Biochemist: The target is a STAS/SEC14 domain-containing protein from Clostridiaceae.

Target sequence: MLIKDSKGKYELTVDMERCIVYEKNVGLWNNEDVLRLHNEYVTKIVPLIKGREWFKCSDLREYAVSDITEEITNHVTWCVENNLFGAIIIVKNQAVAVEMQMNLCVLYSGMIYSPIVFSNLEEAEKWFNSHWI

Starting minibinder: NEKKEKILELLKELLEKADEKKEEFKDDPEMVMKLTLFIEAVDVLSEDLKEEDYRDFRIFLKKAKKLLEQIADENEDDFSDVYDIFIELIENQ

Predicted starting complex, target first:
Amino acid sequence: MLIKDSKGKYELTVDMERCIVYEKNVGLWNNEDVLRLHNEYVTKIVPLIKGREWFKCSDLREYAVSDITEEITNHVTWCVENNLFGAIIIVKNQAVAVEMQMNLCVLYSGMIYSPIVFSNLEEAEKWFNSHWI
Amino acid sequence: NEKKEKILELLKELLEKADEKKEEFKDDPEMVMKLTLFIEAVDVLSEDLKEEDYRDFRIFLKKAKKLLEQIADENEDDFSDVYDIFIELIENQ
């Protein structure tokens, strides 16, 4: 399944065999972009997964540091409540990685969710093949 | 300019104080992780300022402030010096 954003800011693909959701994020985001993305997960992605544990792989190499803390926090919290097991982020610069780690640190009083960070999709696939089958 | 140099000096002081707190709390893995992340955020602020990326700087400053508030919330007195430097940073931007 391929889901494309009406405003061109994201693409979603689901690997049903491995239960991996691949997300690609593009450009400068605002909270409305996050709400639109979240609705795709609520109405289309998570219903397909039907209670299975799943992994999120987010390609952020074309994503710009953005002021989305409020809605990204709500989205990730909802994902965890709906069987998200873990996350990989793919970045080309440290600022985006630190932004996402800071967003997650604010979410979990007493427990810190930390995404696994890679610089390309090949590294992520090697990790999945070794650890997530 | 003079304002940019003042902010860079405050960022350096902030790093030094955060490193001191990281050593002080070295037996608290959760605090060490939060302080490490805060230090990385201050490094990003420094780089944004040097590259004159003021939009990213302002966004990241807001995010770093929220992280520092989380760090200090449980240990307010222990982090007053770090917090005071950060407030001076905000006032000089």
């Amino acid at each position: 399944m391929l889901i494309k954003d009406s405003k061109g800011k994201y693409e979603l693909t689901v690997d049903m065999e491995r239960c991996i959701v691949y997300e690609k994020n593009v450009g400068l985001w605002n909270n409305e972009d996050v709400l639109r993305l979240h609705n795709e997960y609520v109405t289309k992605i998570v219903p397909l997964i039907k209670g299975r544990e799943w992994f999120k792989c987010s390609d952020l190499r074309e994503y710009a540091v953005s002021d989305i803390t409020e809605e990204i926090t709500n989205h990730v919290t909802w994902c965890v409540e709906n069987n998200l097991f873990g996350a990989i982020i793919i970045v080309k610069n440290q600022a985006v990685a630190v932004e996402m780690q800071m967003n997650l640190c604010v979410l979990y009083s007493g427990m810190i969710y930390s995404p696994i960070v890679f610089s390309n999709l090949e590294e992520a696939e090697k990790w999945f093949n070794s650890h997530w089958i | 300019n003079e304002k940019k140099e003042k902010i860079l000096e405050l960022l350096k002081e902030l790093l030094e104080k955060a490193d001191e707190k990281k050593e002080e709390f070295k037996d608290d893995p959760e605090m060490v992780m939060k302080l490490t992340l805060f230090i990385e955020a201050v490094d990003v602020l420094s780089e944004d300022l040097k590259e004159e990326d003021y939009r990213d700087f302002r966004i990241f400053l807001k995010k770093a402030k929220k992280l520092l508030e989380q760090i200090a919330d449980e240990n307010e007195d222990d982090f007053s010096d770090v917090y005071d430097i950060f407030i001076e940073l905000i006032e000089n931007q």

Structural biologist: All structures and binding changes here are computed predictions, not measurements.

Biochemist: The first candidate carries the binder mutations K34R, L37V and K63I. What do the original residues touch?

Structural biologist: On the target, Lys34 meets Cys105, and Leu37 meets Gln101, Met102 and Cys105. Lys63 hydrogen-bonds to Thr69, Asn103 and the Ser66 backbone, lies against Met102 and forms a salt bridge with Glu99. The combination is predicted to impair binding severely. No reliable pose emerges, so no single mutation can be blamed.

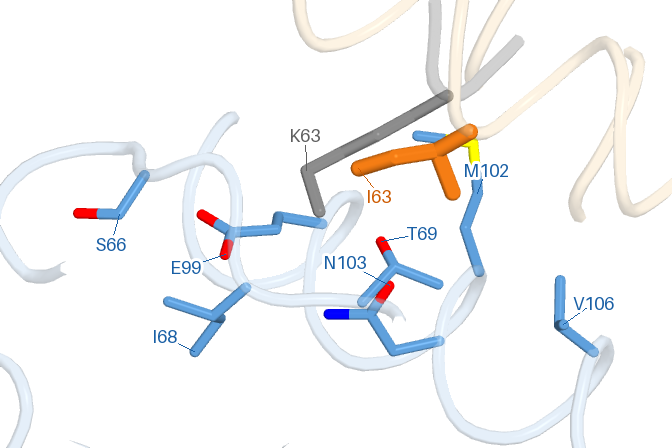
K63I near target Thr69, Glu99, Met102 and Asn103, with the old side chain gray, the new one orange and target residues blue. These views use one predicted model apiece and draw its polar contacts as dashes; the text counts only contacts that most of the models share.

Biochemist: What about A41Q, R55M and K62S?

Structural biologist: Binder Ala41 touches target Met102. Arg55 contacts the target's Leu28 and hydrogen-bonds to its Val65 backbone, while Lys62 pairs with its Asp67. These mutations are predicted to destabilize the complex greatly, leaving the pose uncertain. Crowding at position 41 or lost polar bonds could be responsible.

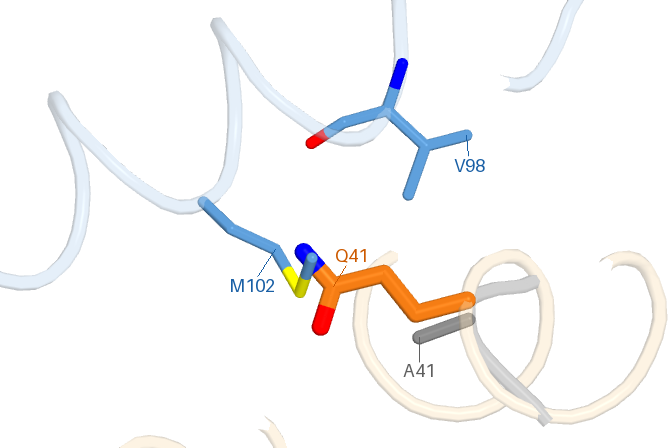
A41Q overlaid on the parent's pose, beside target Val98 and Met102.

Biochemist: And E40W with R55K and D56F?

Structural biologist: Binder Glu40 rests on target Val98, Arg55 reaches target Leu28 and Val65, and Asp56 grazes that same valine. This candidate is predicted to impair binding sharply. There is no dependable pose, though the added aromatic rings may be hard to accommodate.

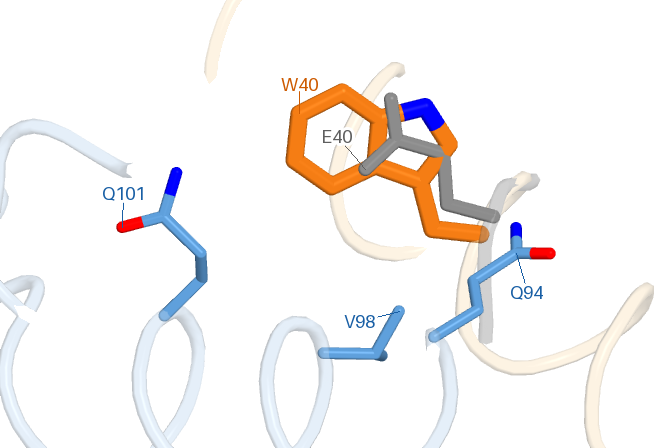
E40W with target Gln94, Val98 and Gln101.

Biochemist: Suppose E40A comes alone, trimming the side chain next to target Val98.

Structural biologist: That is predicted to leave binding essentially unchanged, so the parent sequence stays. Alanine still touches Val98, and binder Val44 now does too. The carboxylate seems dispensable.

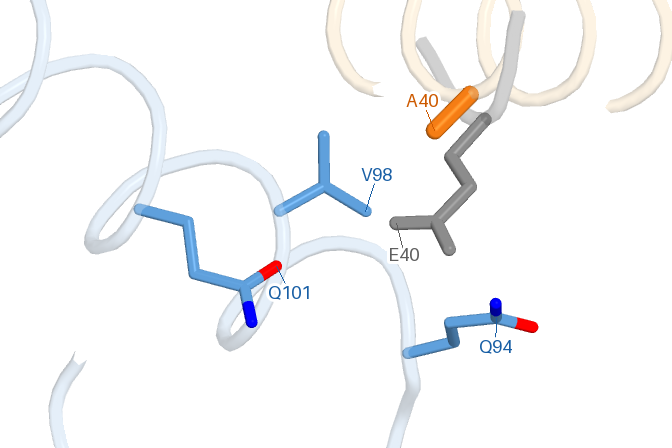
E40A beside target Gln94, Val98 and Gln101.

Biochemist: How do E30D, F60L and I85V fare?

Structural biologist: Binder Glu30 skims target Gly110 and Ile112, and Ile85 has no lasting target contact. Phe60, on helix 3, covers the target's Val65, Ala95, Val98, Glu99 and Met102. The set is predicted to improve binding and becomes the parent sequence.

Asp30 brushes target Ile112, Val85 stays clear, and Leu60 keeps target Val65, Ala95 and Glu99. Binder Val44 gains target Gln94 and Val98 as Glu40 loosens its hold. The smaller leucine may let the helices settle differently, but its contribution isn't isolated.

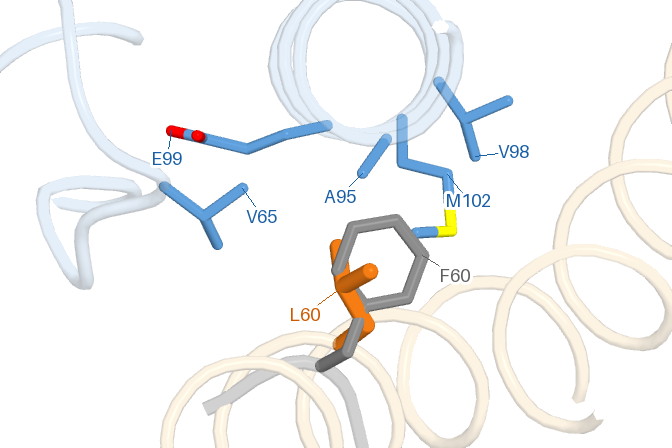
F60L among target Val65, Ala95, Val98, Glu99 and Met102.

Biochemist: What does I59L do?

Structural biologist: Binder Ile59 lies along the target loop of Val65, Ser66 and Asp67. The swap is predicted to destabilize the complex severely, and no credible pose remains. Since leucine is the same size, the loop probably needs isoleucine's shape, which branches closer to the backbone.

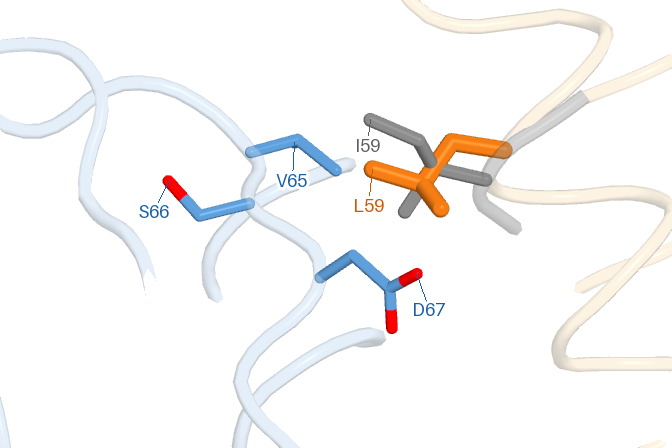
I59L against target Val65, Ser66 and Asp67.

Biochemist: And K63R, which keeps the charge?

Structural biologist: Binder Lys63 sits among the target's Thr69, Glu99, Met102 and Asn103. Arginine there is predicted to impair binding drastically. The pose is unresolved, but I suspect its broad guanidinium group fits this space poorly.

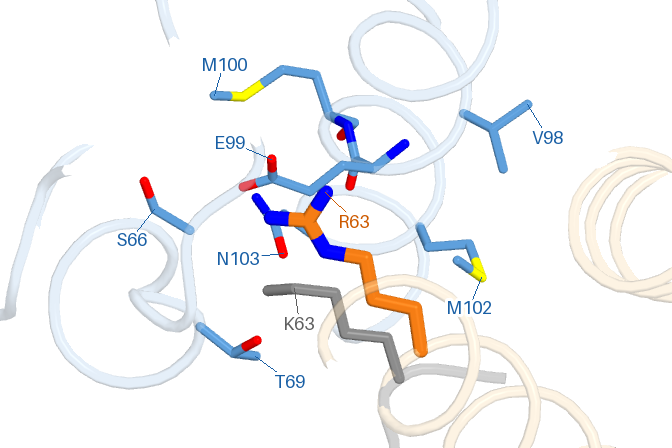
K63R overlaid on the parent's pose, near target Thr69, Glu99, Met102 and Asn103.

Biochemist: Take E40T, V44F and D56L together.

Structural biologist: Binder Glu40 now only grazes target Val98 and Gln101. Val44 sits against the target's Gln94, Ala95 and Val98, and Asp56 against its Val65. A large loss follows: the candidate is predicted to destabilize the complex.

Phe44 and Leu56 keep those partners and Thr40 skims target Val98, but binder Leu60 loses target Val65. Extra bulk may wedge the surfaces apart, although the contacts explain little of so large a drop.

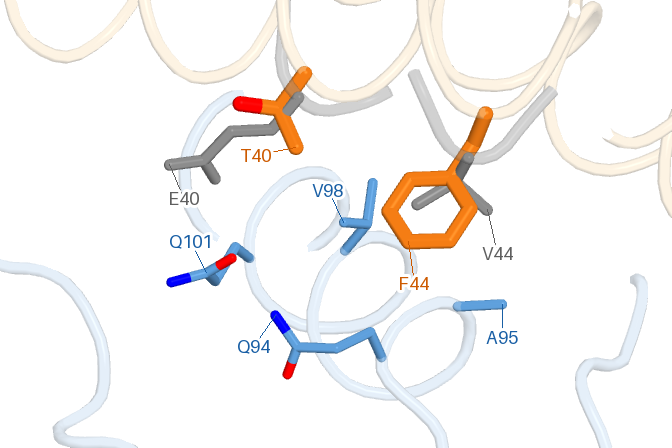
V44F and E40T facing target Gln94, Ala95, Val98 and Gln101.

Biochemist: What happens with L37Q, D56P and Q70R?

Structural biologist: Binder Leu37 contacts target Gln101, Met102 and Cys105, and Asp56 contacts target Val65. Gln70 leans on target Val106 and hydrogen-bonds to its backbone. Together they are predicted to impair binding heavily, with no trustworthy pose. Proline could disrupt helix 3, and glutamine puts a polar group on a largely nonpolar patch.

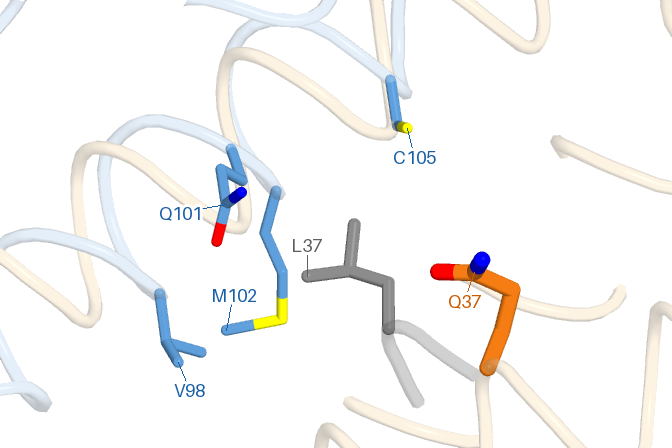
L37Q overlaid on the parent's pose, near target Gln101, Met102 and Cys105.

Biochemist: How about L37F, L67W and E74Y?

Structural biologist: Binder Leu37 and Leu67 share target Met102 and Cys105, while Glu74 makes no steady contact. This trio is predicted to destabilize the complex. Trp67 keeps its partners and Tyr74 remains unengaged, but Phe37 loses Met102. Binder Lys63 also gives up its salt bridge to target Glu99 while pressing on Asn103. The rings may be too large here.

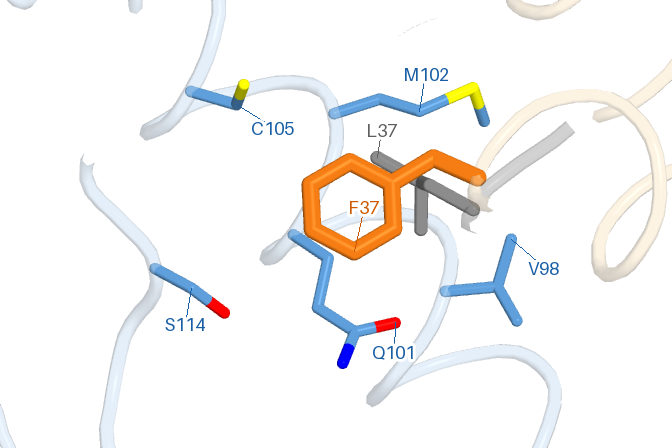
L37F with target Gln101, Met102, Cys105 and Ser114.

Biochemist: And K34P, E40L and L60F?

Structural biologist: In the parent sequence, Lys34 touches target Ile112, Glu40 skims target Val98 and Gln101, and Leu60 meets target Val65, Ala95 and Glu99. The mutations are predicted to impair binding.

Phe60 regains the target's Val98 and Met102, and Leu40 also lies on Val98. However, Pro34 only brushes target Cys105, and binder Val44 loses target Gln94. Added contact evidently needn't help, though proline in helix 2 could be the liability.

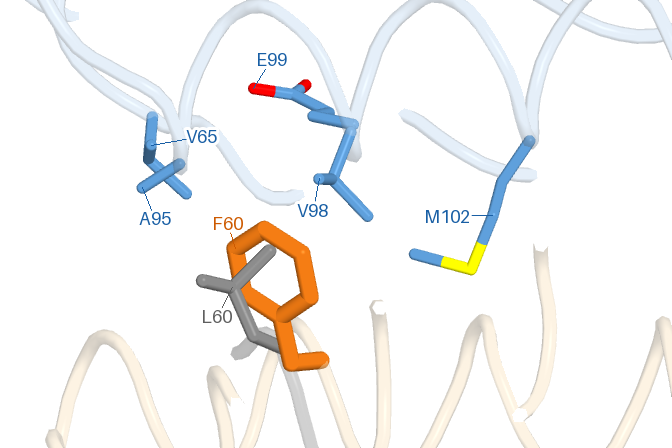
L60F among target Val65, Ala95, Val98, Glu99 and Met102.

Biochemist: What about L37W alone, replacing the leucine on target Gln101, Met102 and Cys105?

Structural biologist: It is predicted to destabilize the complex greatly. Tryptophan reaches target Ser114 but, like phenylalanine, loses Met102, and binder Lys63 again loses its salt bridge. A large ring probably cannot sit close enough to the target helix.

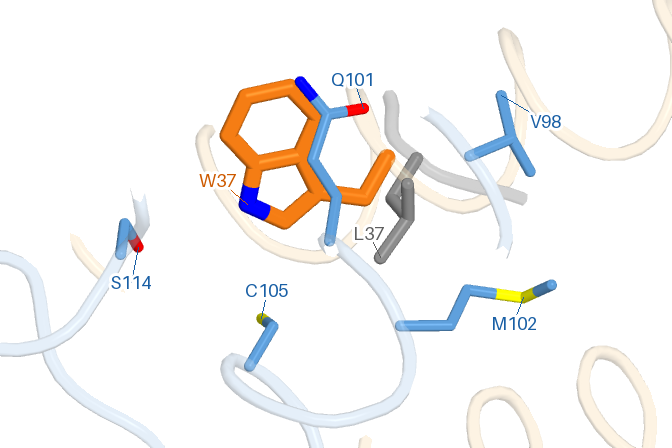
L37W beside target Gln101, Met102, Cys105 and Ser114.

Biochemist: And L37V alone, at that same patch?

Structural biologist: Valine is predicted to improve binding, giving a new parent sequence. It retains target Gln101, Met102 and Cys105, so the contacts don't explain the gain. A compact nonpolar side chain may simply fit with less strain.

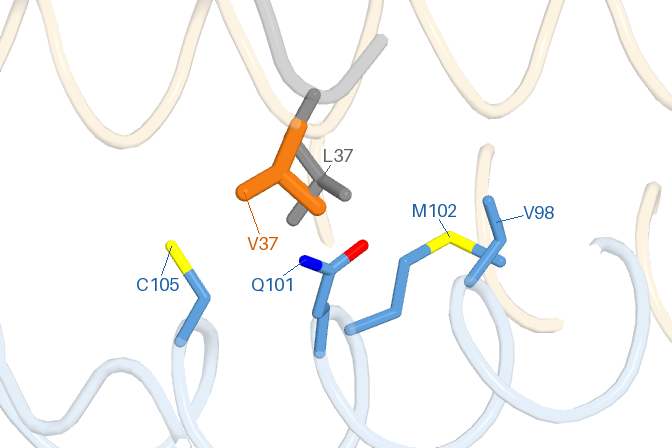
L37V against target Val98, Gln101, Met102 and Cys105.

Biochemist: What does K34R do by itself?

Structural biologist: Binder Lys34 now touches target Cys105 and Ile112. The mutation is predicted to have little effect on binding and isn't kept. Arginine holds Ile112 and releases Cys105, while binder Lys63 adds packing with target Asn103. Either long, basic side chain seems acceptable.

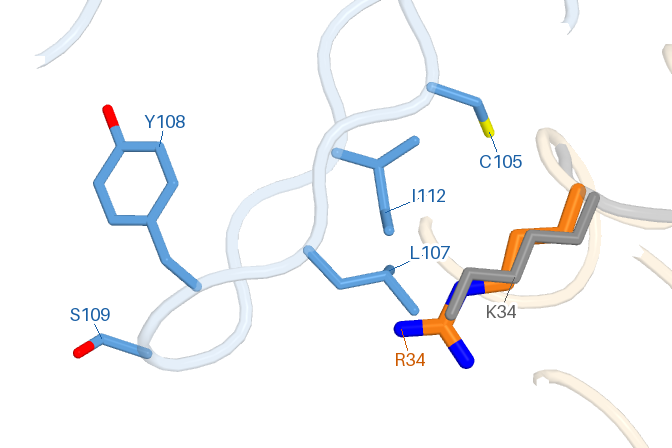
K34R near target Cys105, Ser109 and Ile112.

Biochemist: Consider A41H, I59F and Q70P.

Structural biologist: Binder Ala41 touches target Met102, Ile59 lines the target's Val65 loop, and Gln70 bonds to the backbone of target Val106. This combination is predicted to impair binding profoundly, and no convincing pose appears. Crowding by either ring, or a helix disturbed by proline, could account for it.

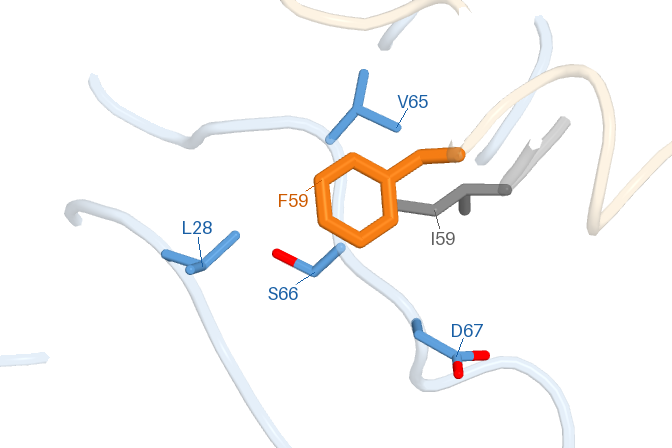
I59F with target Leu28, Val65, Ser66 and Asp67.

Biochemist: What about E40A, D48L and K63I?

Structural biologist: Binder Glu40 grazes target Val98 and Gln101, and Asp48 has no stable contact. Lys63 hydrogen-bonds to target Thr69 and Asn103, pairs with Glu99 and touches Met102. The candidate is predicted to stabilize the complex and takes over as the parent sequence.

Ala40 and Leu48 lightly touch target Val98 and Ala95, respectively. Ile63 drops the polar bonds but keeps target Met102, which binder Ala64 now joins. Nonpolar packing may repay the lost bonds, since burying lysine costs it favorable contact with water. Credit can't be assigned, though, and K63I with L37V also appeared in the first candidate, so context seems to matter.

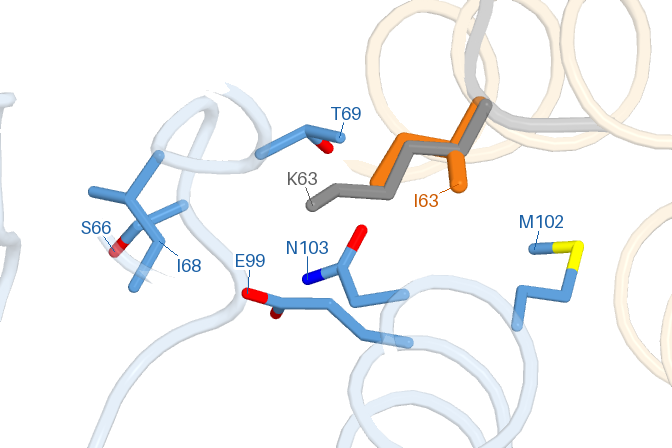
K63I near target Thr69, Glu99, Met102 and Asn103.

Biochemist: And V37Q, where the binder's valine meets target Gln101, Met102 and Cys105?

Structural biologist: Glutamine is predicted to impair binding. It loses Met102, while binder Met33 leaves target Ser114 and binder Val44 leaves target Gln94. A longer, polar side chain apparently cannot replace valine's close hydrophobic fit.

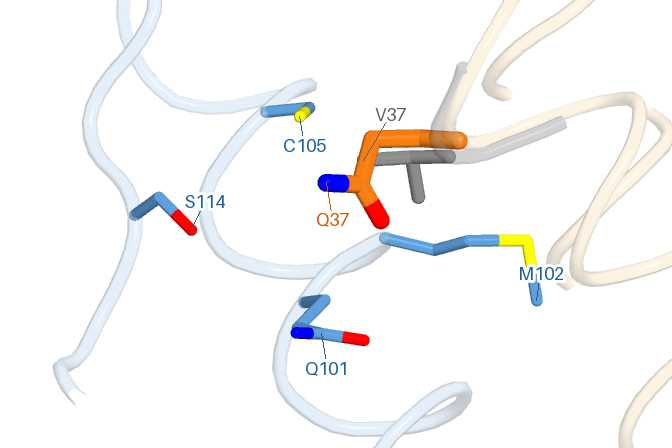
V37Q beside target Gln101, Met102, Cys105 and Ser114.

Biochemist: What does D30N change?

Structural biologist: Binder Asp30 rests on target Ile112. Binding is predicted to stay about the same, and the parent sequence stands. Asparagine keeps that contact, and binder Leu60 picks up target Val98. The negative charge looks unimportant.

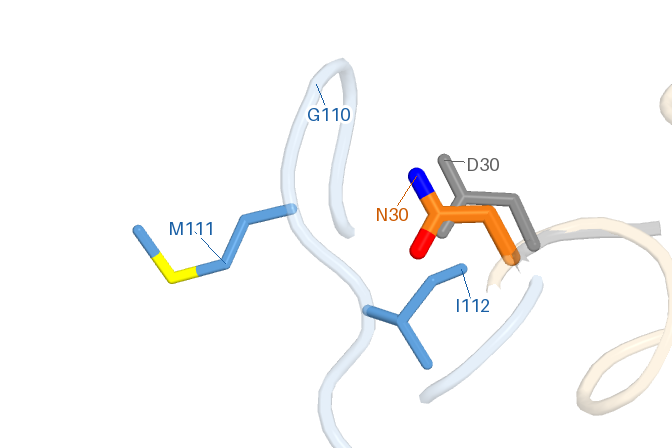
D30N with target Gly110, Met111 and Ile112.

Biochemist: How do M33F, R55I and L60W fare?

Structural biologist: Binder Met33 lies on target Ile112 and Ser114, Arg55 skims target Leu28, and Leu60 contacts target Val65, Ala95 and Glu99. They are predicted to destabilize the complex severely, leaving no reliable pose. Tryptophan may overfill position 60, but the other mutations could contribute.

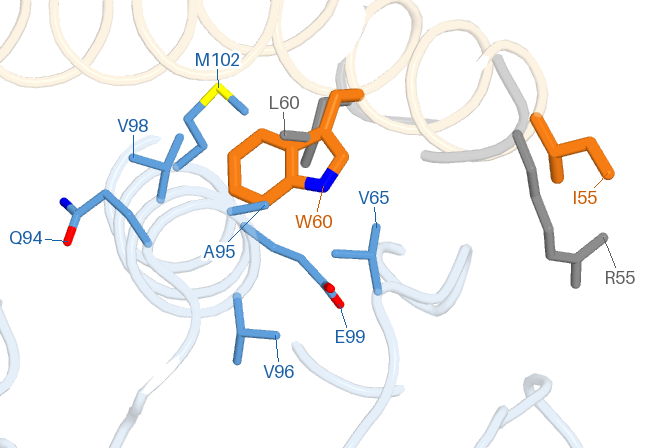
L60W and R55I overlaid on the parent's pose, with target Val65, Ala95, Glu99 and Met102.

Biochemist: Which design comes out best overall?

Structural biologist: The one carrying E30D, L37V, E40A, D48L, F60L, K63I and I85V. Together these are predicted to improve binding greatly over the start, with a confidently modelled interface.

Final sequence: NEKKEKILELLKELLEKADEKKEEFKDDPDMVMKLTVFIAAVDVLSELLKEEDYRDFRILLKIAKKLLEQIADENEDDFSDVYDVFIELIENQ

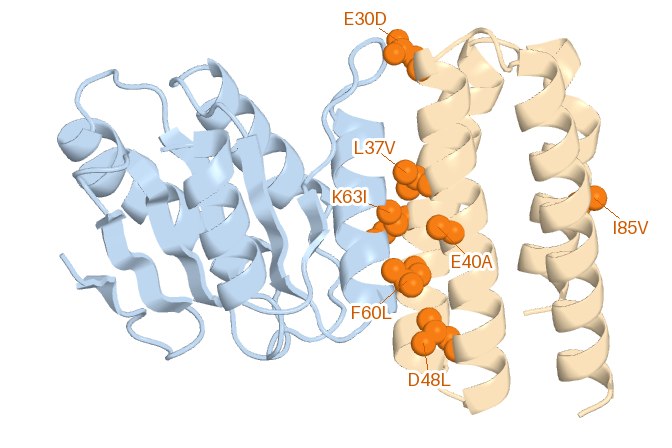
The whole final complex, with the target pale blue, the binder pale orange and side chains that differ from the start as orange spheres.

Biochemist: So what does this target want from a binder?

Structural biologist: The predictions favor compact, nonpolar side chains along the target helix running from Gln94 to Val106. Its Met102 is central, surrounded by binder Val37, Ala41, Ile63, Ala64 and Leu67. Binder Val44 and Leu60 cover the Ala95 end, and Ile59 fits the target's Val65 to Asp67 loop. The clearest single-mutation evidence supports valine at 37 and isoleucine at 59.

Around the edges, binder Lys62 keeps a salt bridge to target Asp67, Gln70 hydrogen-bonds to the backbone of target Val106, and Met33 covers target Ile112 and Ser114. Binder positions 30, 34 and 40 tolerate some change.

The predictions argue against tryptophan or glutamine at binder position 37, leucine at 59 and arginine at 63. Added aromatic rings and helix prolines also fare poorly, though mostly in combinations that obscure the cause. Overall, close shape matching appears to count for more than side-chain bulk.